Client: The target is baculoviral IAP repeat-containing protein 5 from Euthyneura: MDDKQPSLLFKEKESLLLIESERLKTFGEWPNELSWACTPQKLAHAGFYFSPGPESLDNVCCLFCQKELDGWEPDDDPLKEHKKHSATCPFLSLKKPVEKLTLVEFVRLNMKIASLKTIKILDKTRKEFEEQSNTTREEIIEHINQK

The starting design is a 94-residue minibinder: SDELVKEVEKLFKDFKKEPIAKTFVYLVNKLLKAVKEQKKNVPKNKEKAKKAIKKLKKILDDAAEFVKDQSDIAVDVFKAIKKLLDDIEDEIDN

Predicted structure:
């Protein structure tokens, strides 16, 4: 068994983002107006932390399911968007705040998070193999047709 | 660095009173910060680093014992942090 779940569970700064108040702290440079219904408070409450990049100034990320969302609009409801784009996220199944989970419940949650990260990596690898296979097939067909 | 050890001690007391996700996460993160501080302290003051490491190892042993019947994974987290301190002590001795 080469599962390294403890190391995934407790990366120093990432583990803090499992807690709502720590996620809210990441929204210091949120680019949209405070009058929007889609607020940093609602985004943090919906499981998101602020993760902007050069190509998206309003990008947010859920640590629980690794989903990234951007292109927010004034009337967006962060919880509805989370459910729409990631219906099986472990965050959306919680019956109480993460910070109030017992140690056992918290460990189980983190095992689900680690599992989702592994699935995402495997899916990315599968897509890369499919692209390579298609390129190779096209090269073979092109080679045959040159005759 | 004595301030970070005192903060760890306080967080461990809080964790023992209420062993929930919030207190666990804060304790582990403060422990990691304290470990990093001792690594920085080795070239500056080896004796101070040794004293802090000894205190932190005691807390880690007590924390692992406290959670041993609750979560093997939590025990492994505290043991992994203690191994980081073992590595720092090896630097001091070499």
């Amino acid at each position: 068994m080469d599962d390294k779940q403890p190391s995934l569970l407790f990366k120093e700064k990432e583990s803090l983002l499992l807690i709502e108040s720590e996620r809210l702290k990441t929204f210091g440079e949120w680019p949209n107006e405070l009058s929007w219904a889609c607020t940093p408070q609602k985004l943090a409450h919906a499981g998101f932390y602020f993760s902007p990049g050069p190509e998206s100034l309003d990008n947010v990320c859920c640590l629980f399911c690794q989903k990234e969302l951007d292109g927010w609009e004034p009337d967006d409801d962060p919880l509805k968007e989370h459910k729409k784009h990631s219906a099986t996220c472990p965050f959306l199944s919680l019956k109480k705040p993460v910070e109030k989970l017992t140690l056992v419940e918290f460990v189980r949650l983190n095992m689900k998070i680690a599992s989702l990260k592994t699935i995402k990596i495997l899916d990315k690898t599968r897509k890369e193999f499919e692209e390579q296979s298609n390129t190779t097939r096209e090269e073979i067909i092109e080679h045959i047709n040159q005759k | 660095s004595d301030e970070l050890v005192k903060e760890v001690e306080k967080l461990f007391k809080d964790f023992k009173k209420e062993p929930i996700a919030k207190t666990f996460v804060y304790l582990v993160n403060k422990l990691l910060k304290a470990v990093k501080e001792q690594k920085k302290n080795v070239p500056k003051n080896k004796e101070k680093a040794k004293k802090a490491i000894k205190k932190l190892k005691k807390i880690l042993d007590d924390a692992a014992e406290f959670v041993k019947d609750q979560s093997d994974i939590a025990v492994d987290v505290f043991k992994a942090i203690k191994k980081l301190l073992d590595d720092i002590e090896d630097e001091i001795d070499n």

How does it sit?

Consultant: Every structure and outcome here is computed, and none comes from a binding measurement. The binder's helix 2 supplies most of the interface. Its Ala21 and Lys22 form backbone hydrogen bonds with target Leu101 and Glu99, Phe24 lies against target Phe10, Leu103 and Phe106, and Asn29 reaches target Glu12, Ser15 and Leu16. Helices 3 and 4 add hydrophobic contacts. Each design is compared with the best so far, the baseline.

Client: Binder loop residue Ile20 touches target Lys100 and Leu101, and Asn29 hydrogen-bonds to target Ser15. Is I20S with N29D predicted to be an improvement?

Consultant: No, a large step backward, with no reliable placement of the binder. Either substitution could be responsible.

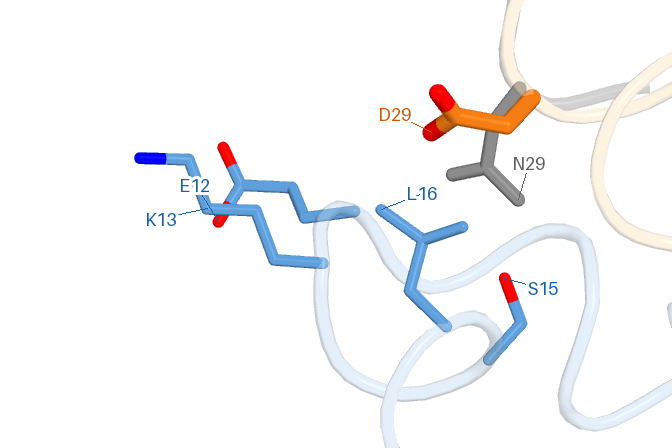
N29D beside target Glu12, Ser15 and Leu16, with the old side chain gray, the new one orange and target residues blue. Each close-up shows one of several predicted models, with close polar atoms joined by dashes; some don't hold up in repeat predictions, and the text doesn't count them.

Client: Leu84, in binder helix 4, has no consistent target contact. Would you expect L84M to loosen the hold?

Consultant: No, it tightens the predicted hold greatly and becomes the baseline. Met84 and binder Ala80 both meet target Phe10, although binder Pro19 loses its backbone bond to target Leu103. The longer, flexible methionine probably reaches a ring that branched leucine cannot.

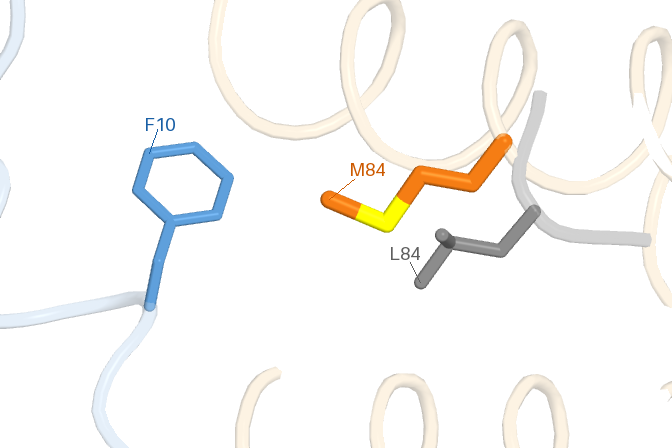
L84M with target Phe10.

Client: Binder Ile20 touches target Lys100, and Val28 in helix 2 grazes target Leu9. Briefly: I20V plus V28R, and binding?

Consultant: Essentially no predicted effect, so the baseline stays. Val20 keeps the Lys100 contact, while Arg28 rests on target Phe10 and hydrogen-bonds to the backbone there and at Leu8. The binder shifts, gaining a salt bridge to Lys100 but losing contacts with target Leu16, so gains and losses may cancel.

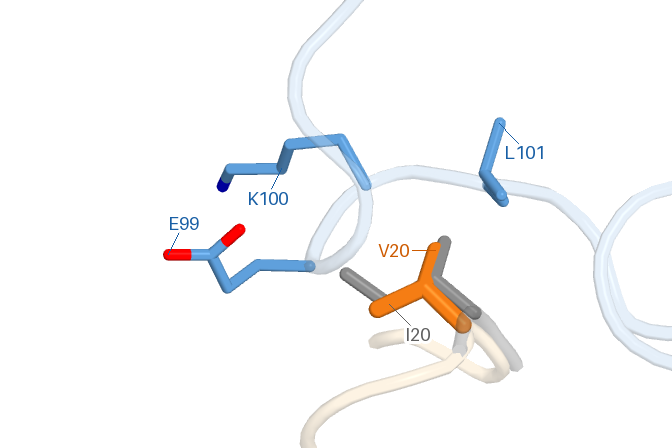
I20V with target Glu99, Lys100 and Leu101.

Client: Binder Asn29 now hydrogen-bonds to the backbone of target Glu12 and touches Leu16. How would N29D alone change engagement?

Consultant: It weakens predicted engagement sharply. Asp29 keeps Leu16 but loses the hydrogen bond, and binder Met84 leaves target Phe10. Aspartate lacks the amide's hydrogen-bond donor and brings negative charge near Glu12, which probably explains the cost.

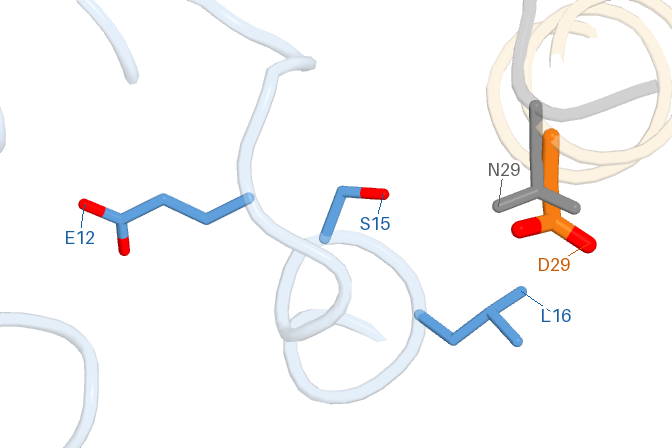
N29D with target Glu12, Ser15 and Leu16.

Client: Ala80, in binder helix 4, sits against target Phe10. Is A80Q likely to hurt the interaction?

Consultant: Yes, it is predicted to hurt. Gln80 only brushes target Pro6 and Ser7, and binder Ser71 loses target Leu103. A long polar side chain seems a poor substitute for a methyl group beside the Phe10 ring.

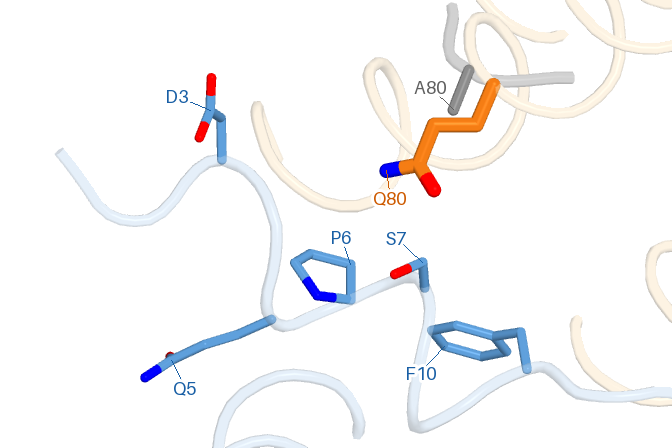
A80Q with target Pro6, Ser7 and Phe10.

Client: Binder loop residue Pro19 grazes target Leu103, and Leu32 in helix 2 touches target Phe10 and Glu12. Is P19W with L32D a stronger or weaker binder in the predictions?

Consultant: A far weaker one, with no dependable modelled pose. Aspartate may be unwelcome between an aromatic ring and an acid, or tryptophan may disturb the loop; this design cannot separate the two.

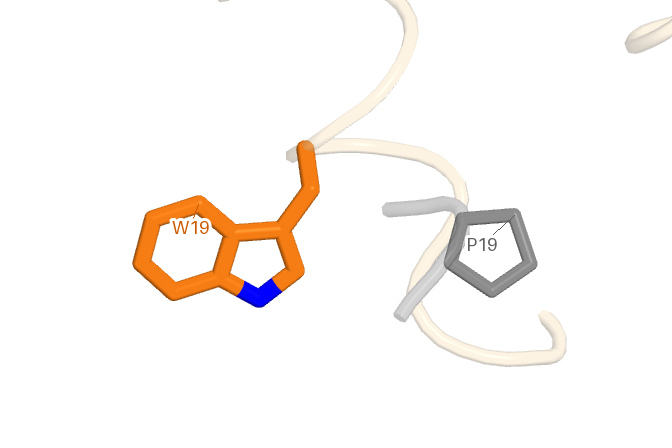
P19W laid onto the earlier design's pose, with no target residue near enough to draw.

Client: Phe24, in binder helix 2, lies against target Leu103 and Phe106. Is F24M predicted to improve on the baseline?

Consultant: No, it is a large step backward. Met24 retains Leu103 but loses Phe106. The patch apparently needs the broad aromatic ring, beyond simple hydrophobicity.

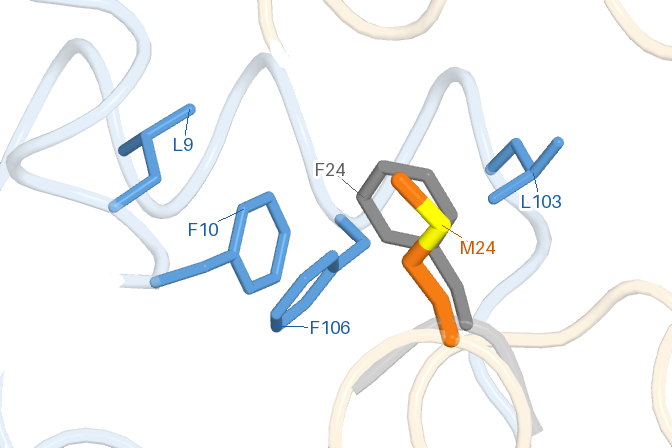
F24M with target Phe10, Leu103 and Phe106.

Client: Lys22, early in binder helix 2, touches target Glu99 and bonds to its backbone. Would you expect K22E to loosen the hold?

Consultant: No, the predicted hold tightens, and K22E joins the baseline. Binder Glu22 keeps both interactions and adds target Ile19. That contact may help, as may glutamate's tendency to stabilize the start of a helix. Charge pairing with Glu99 would suggest the opposite result.

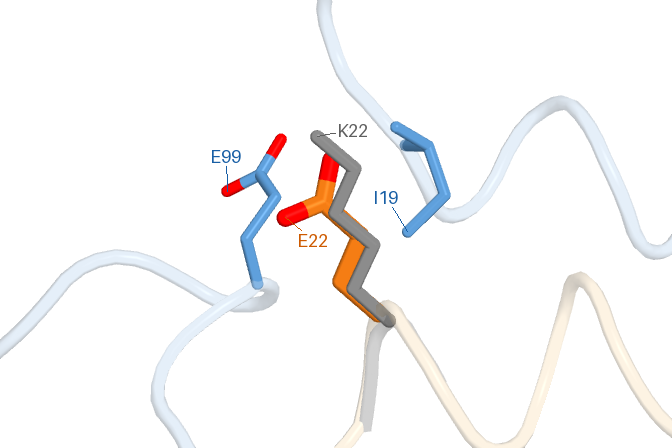
K22E with target Ile19 and Glu99.

Client: Glu47, in binder helix 3, makes no lasting contact, while Ile73 in helix 4 touches target Pro6 and Val107. Briefly: E47K plus I73T, and binding?

Consultant: No appreciable effect is predicted, and neither is kept. Lys47 stays out of the interface, and Thr73 keeps both partners, probably because it branches as isoleucine does.

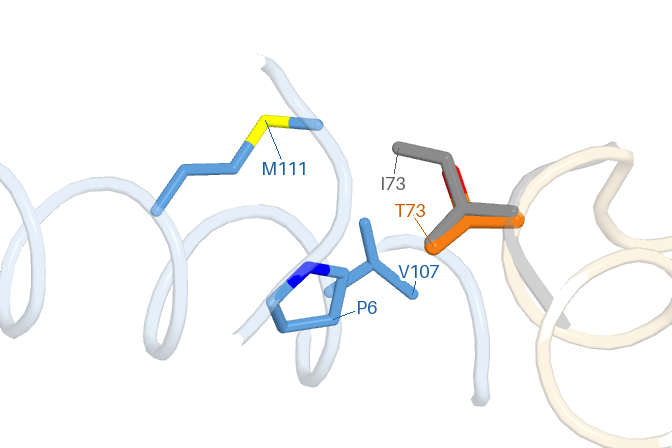
I73T with target Pro6, Val107 and Met111.

Client: Binder Glu22 touches target Ile19 and Glu99, and Lys36 in helix 2 forms a salt bridge with target Glu12. How would E22R with K36G change engagement?

Consultant: It greatly weakens modelled engagement. Arg22 keeps Glu99 but loses Ile19, and Gly36 gives up the salt bridge. Glycine may also destabilize the helix, though each substitution's share is unknown.

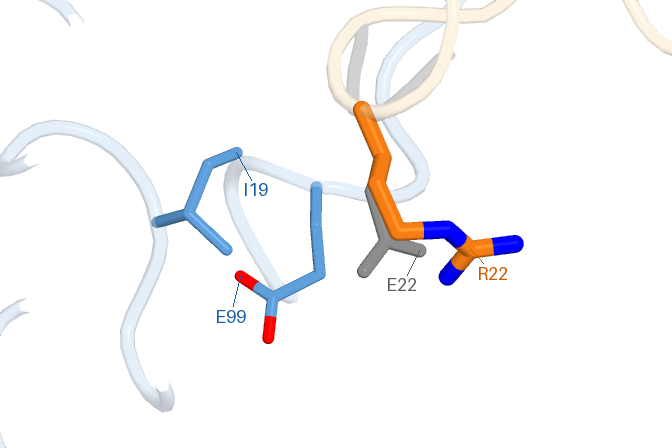
E22R with target Ile19 and Glu99.

Client: Binder Asn29 still bonds to the backbone of target Glu12 and touches Leu16. Is N29D likely to hurt on this baseline?

Consultant: Yes, the predicted interaction suffers. Asp29 holds only Leu16, while binder Lys33 loses target Glu12 and Met84 loses target Phe10. The missing donor again looks a likely cause.

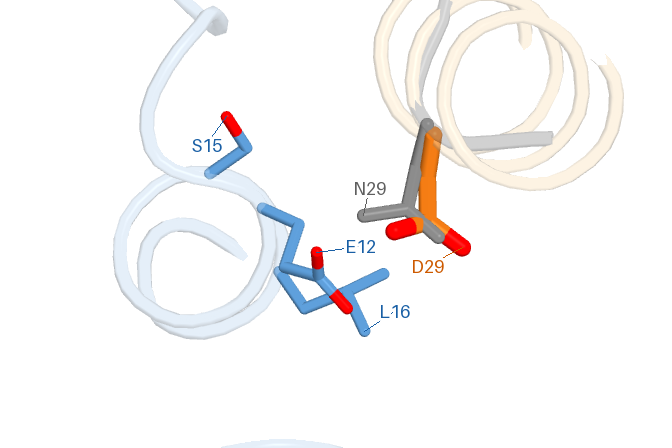
N29D with target Glu12, Ser15 and Leu16.

Client: Ala74, in binder helix 4, just brushes target Leu103. Is A74P a stronger binder or a weaker one?

Consultant: Neither; it is predicted to bind about equally and is not kept. Pro74 settles against target Leu103 and Val107, but binder Asn29 trades its bond to target Glu12 for one to Ser15, and Met84 loses target Phe10. The local gain seems offset elsewhere.

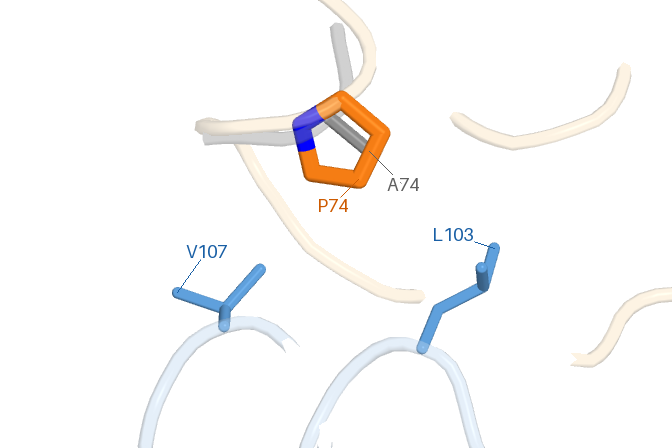
A74P with target Leu103 and Val107.

Client: Ala21, in binder helix 2, nestles against target Glu99 and Phe106 and bonds to the backbone of Leu101. Is A21G predicted to be an improvement?

Consultant: No, a large step backward. Gly21 keeps its backbone bond but loses the other contacts, and binder Glu22 loses its bond to target Glu99. The methyl group probably both fills a small hollow and steadies the helix.

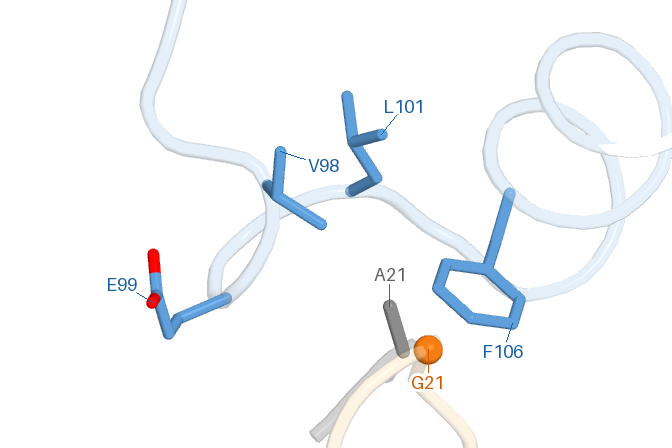
A21G with target Glu99, Leu101 and Phe106.

Client: In binder helix 4, Ile73 touches target Pro6 and Val107, and Asp76 touches target Gln5. Would you expect I73V with D76Y to loosen the hold?

Consultant: No, the computed hold tightens, and both enter the baseline. Val73 keeps the same partners, while Tyr76 retains Gln5 and adds target Phe10. That aromatic contact is a plausible reason, but neither substitution is tested alone.

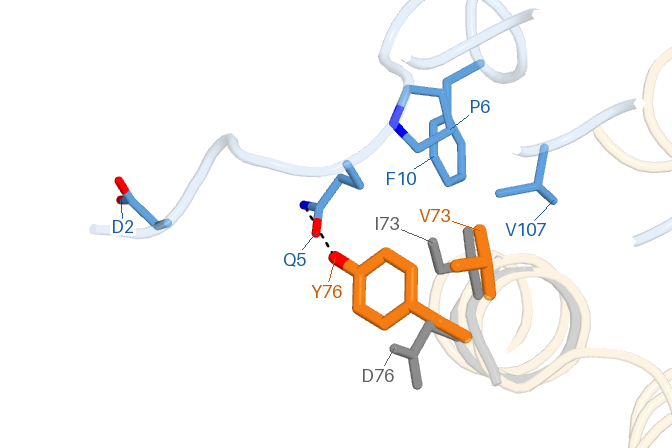
I73V and D76Y with target Gln5, Pro6, Phe10 and Val107.

Client: Binder Asn29 bonds to target Glu12, and Val73 touches target Pro6 and Val107. Briefly: N29D plus V73T, and binding?

Consultant: The pair impairs predicted binding. Asp29 loses the bond and Thr73 loses Pro6. Binder Lys36 also loses its salt bridge, and Tyr76 leaves target Gln5 and Phe10. The earlier designs make N29D the likelier cause.

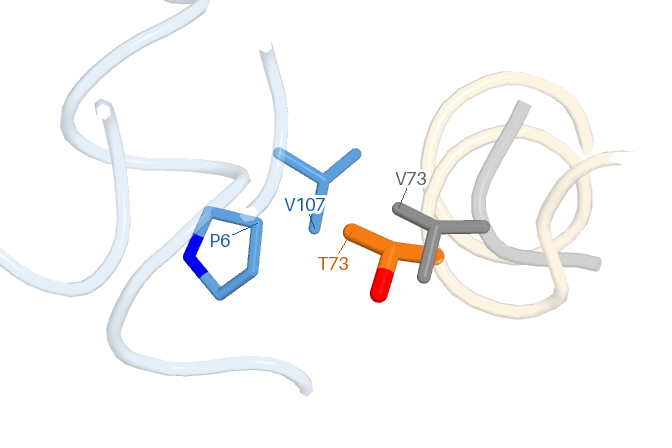
V73T with target Pro6 and Val107.

Client: Gln70, in binder helix 3, rests on target Leu103. How would Q70M change engagement?

Consultant: It leaves predicted engagement about unchanged, so the baseline stands. Met70 touches the same leucine, suggesting that either side chain supplies enough nonpolar surface.

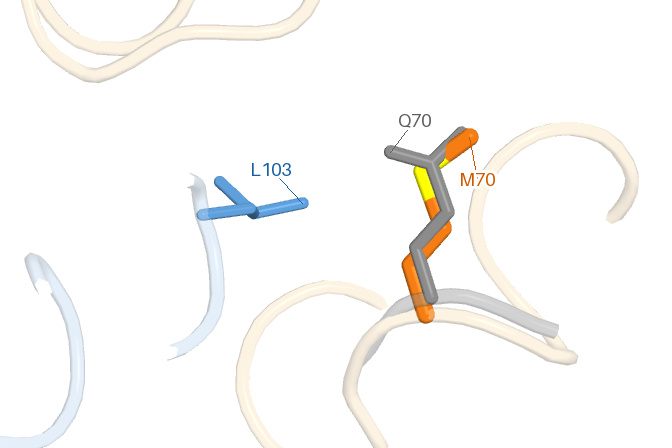
Q70M with target Leu103.

Client: Binder Ile20 touches target Lys100, and Leu32 touches target Phe10. Is I20L with L32G likely to hurt the interaction?

Consultant: Yes, it is predicted to hurt. Leu20 keeps Lys100, whereas Gly32 loses Phe10 and only skims target Glu12. Removing hydrophobic cover from the ring may be the cost, although I20L could contribute.

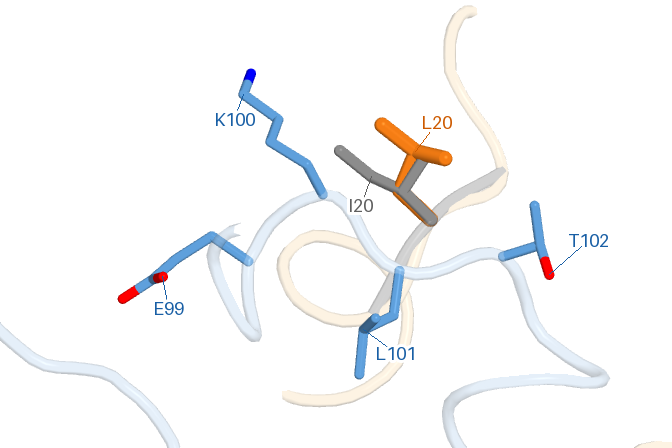
I20L with target Glu99, Lys100 and Leu101.

Client: Binder Ala21 still sits against target Glu99 and Phe106, bonded to Leu101. Is A21Q a stronger binder or a weaker one?

Consultant: A far weaker one by prediction, with no trustworthy bound arrangement. Glutamine is probably too large for the space. Together with A21G, this suggests a close fit around alanine.

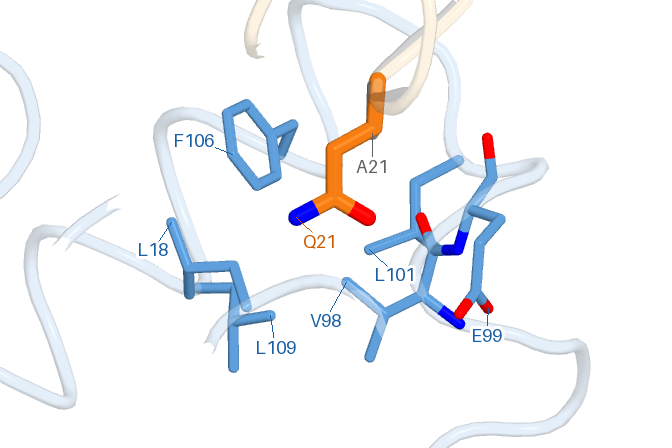
A21Q laid onto the earlier design's pose, with target Glu99, Leu101 and Phe106.

Client: Which design comes out best overall?

Consultant: The one carrying K22E, I73V, D76Y and L84M. It is predicted to be far better than the start, with a confidently modelled interface.

Its sequence is: SDELVKEVEKLFKDFKKEPIAETFVYLVNKLLKAVKEQKKNVPKNKEKAKKAIKKLKKILDDAAEFVKDQSDVAVYVFKAIKKMLDDIEDEIDN

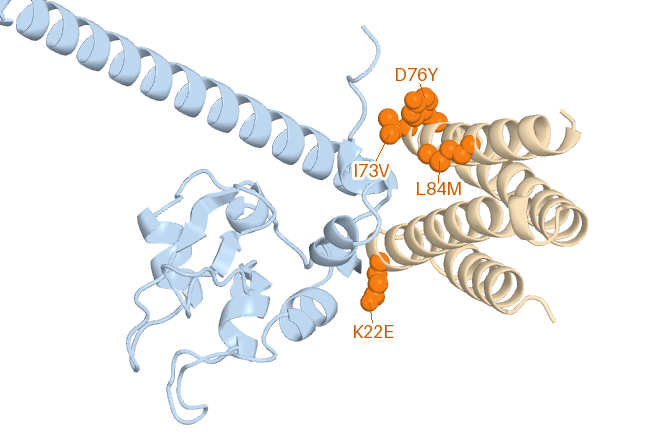
The whole final complex, with the target pale blue, the binder pale orange and side chains that differ from the start as orange spheres.

Client: What does this target want from a binder?

Consultant: The predictions favor a close fit around target Phe106, with alanine at binder position 21 and an aromatic ring at 24, beside backbone bonds to target Glu99 and Leu101. They also favor nonpolar surface around target Phe10: methionine at binder position 84, small alanine at 80, and probably Leu32 and Tyr76. Near target Glu12 they favor the neutral hydrogen-bond donor of binder Asn29, perhaps supported by Lys36. At binder position 22, glutamate is preferred to lysine, while 70, 73 and 74 appear more tolerant.

They argue against aspartate at binder position 29, shrinking or enlarging Ala21, removing the ring at 24, and a long polar side chain at 80. Less certainly, since those substitutions come paired with others, they disfavor aspartate or glycine at 32 and glycine at 36.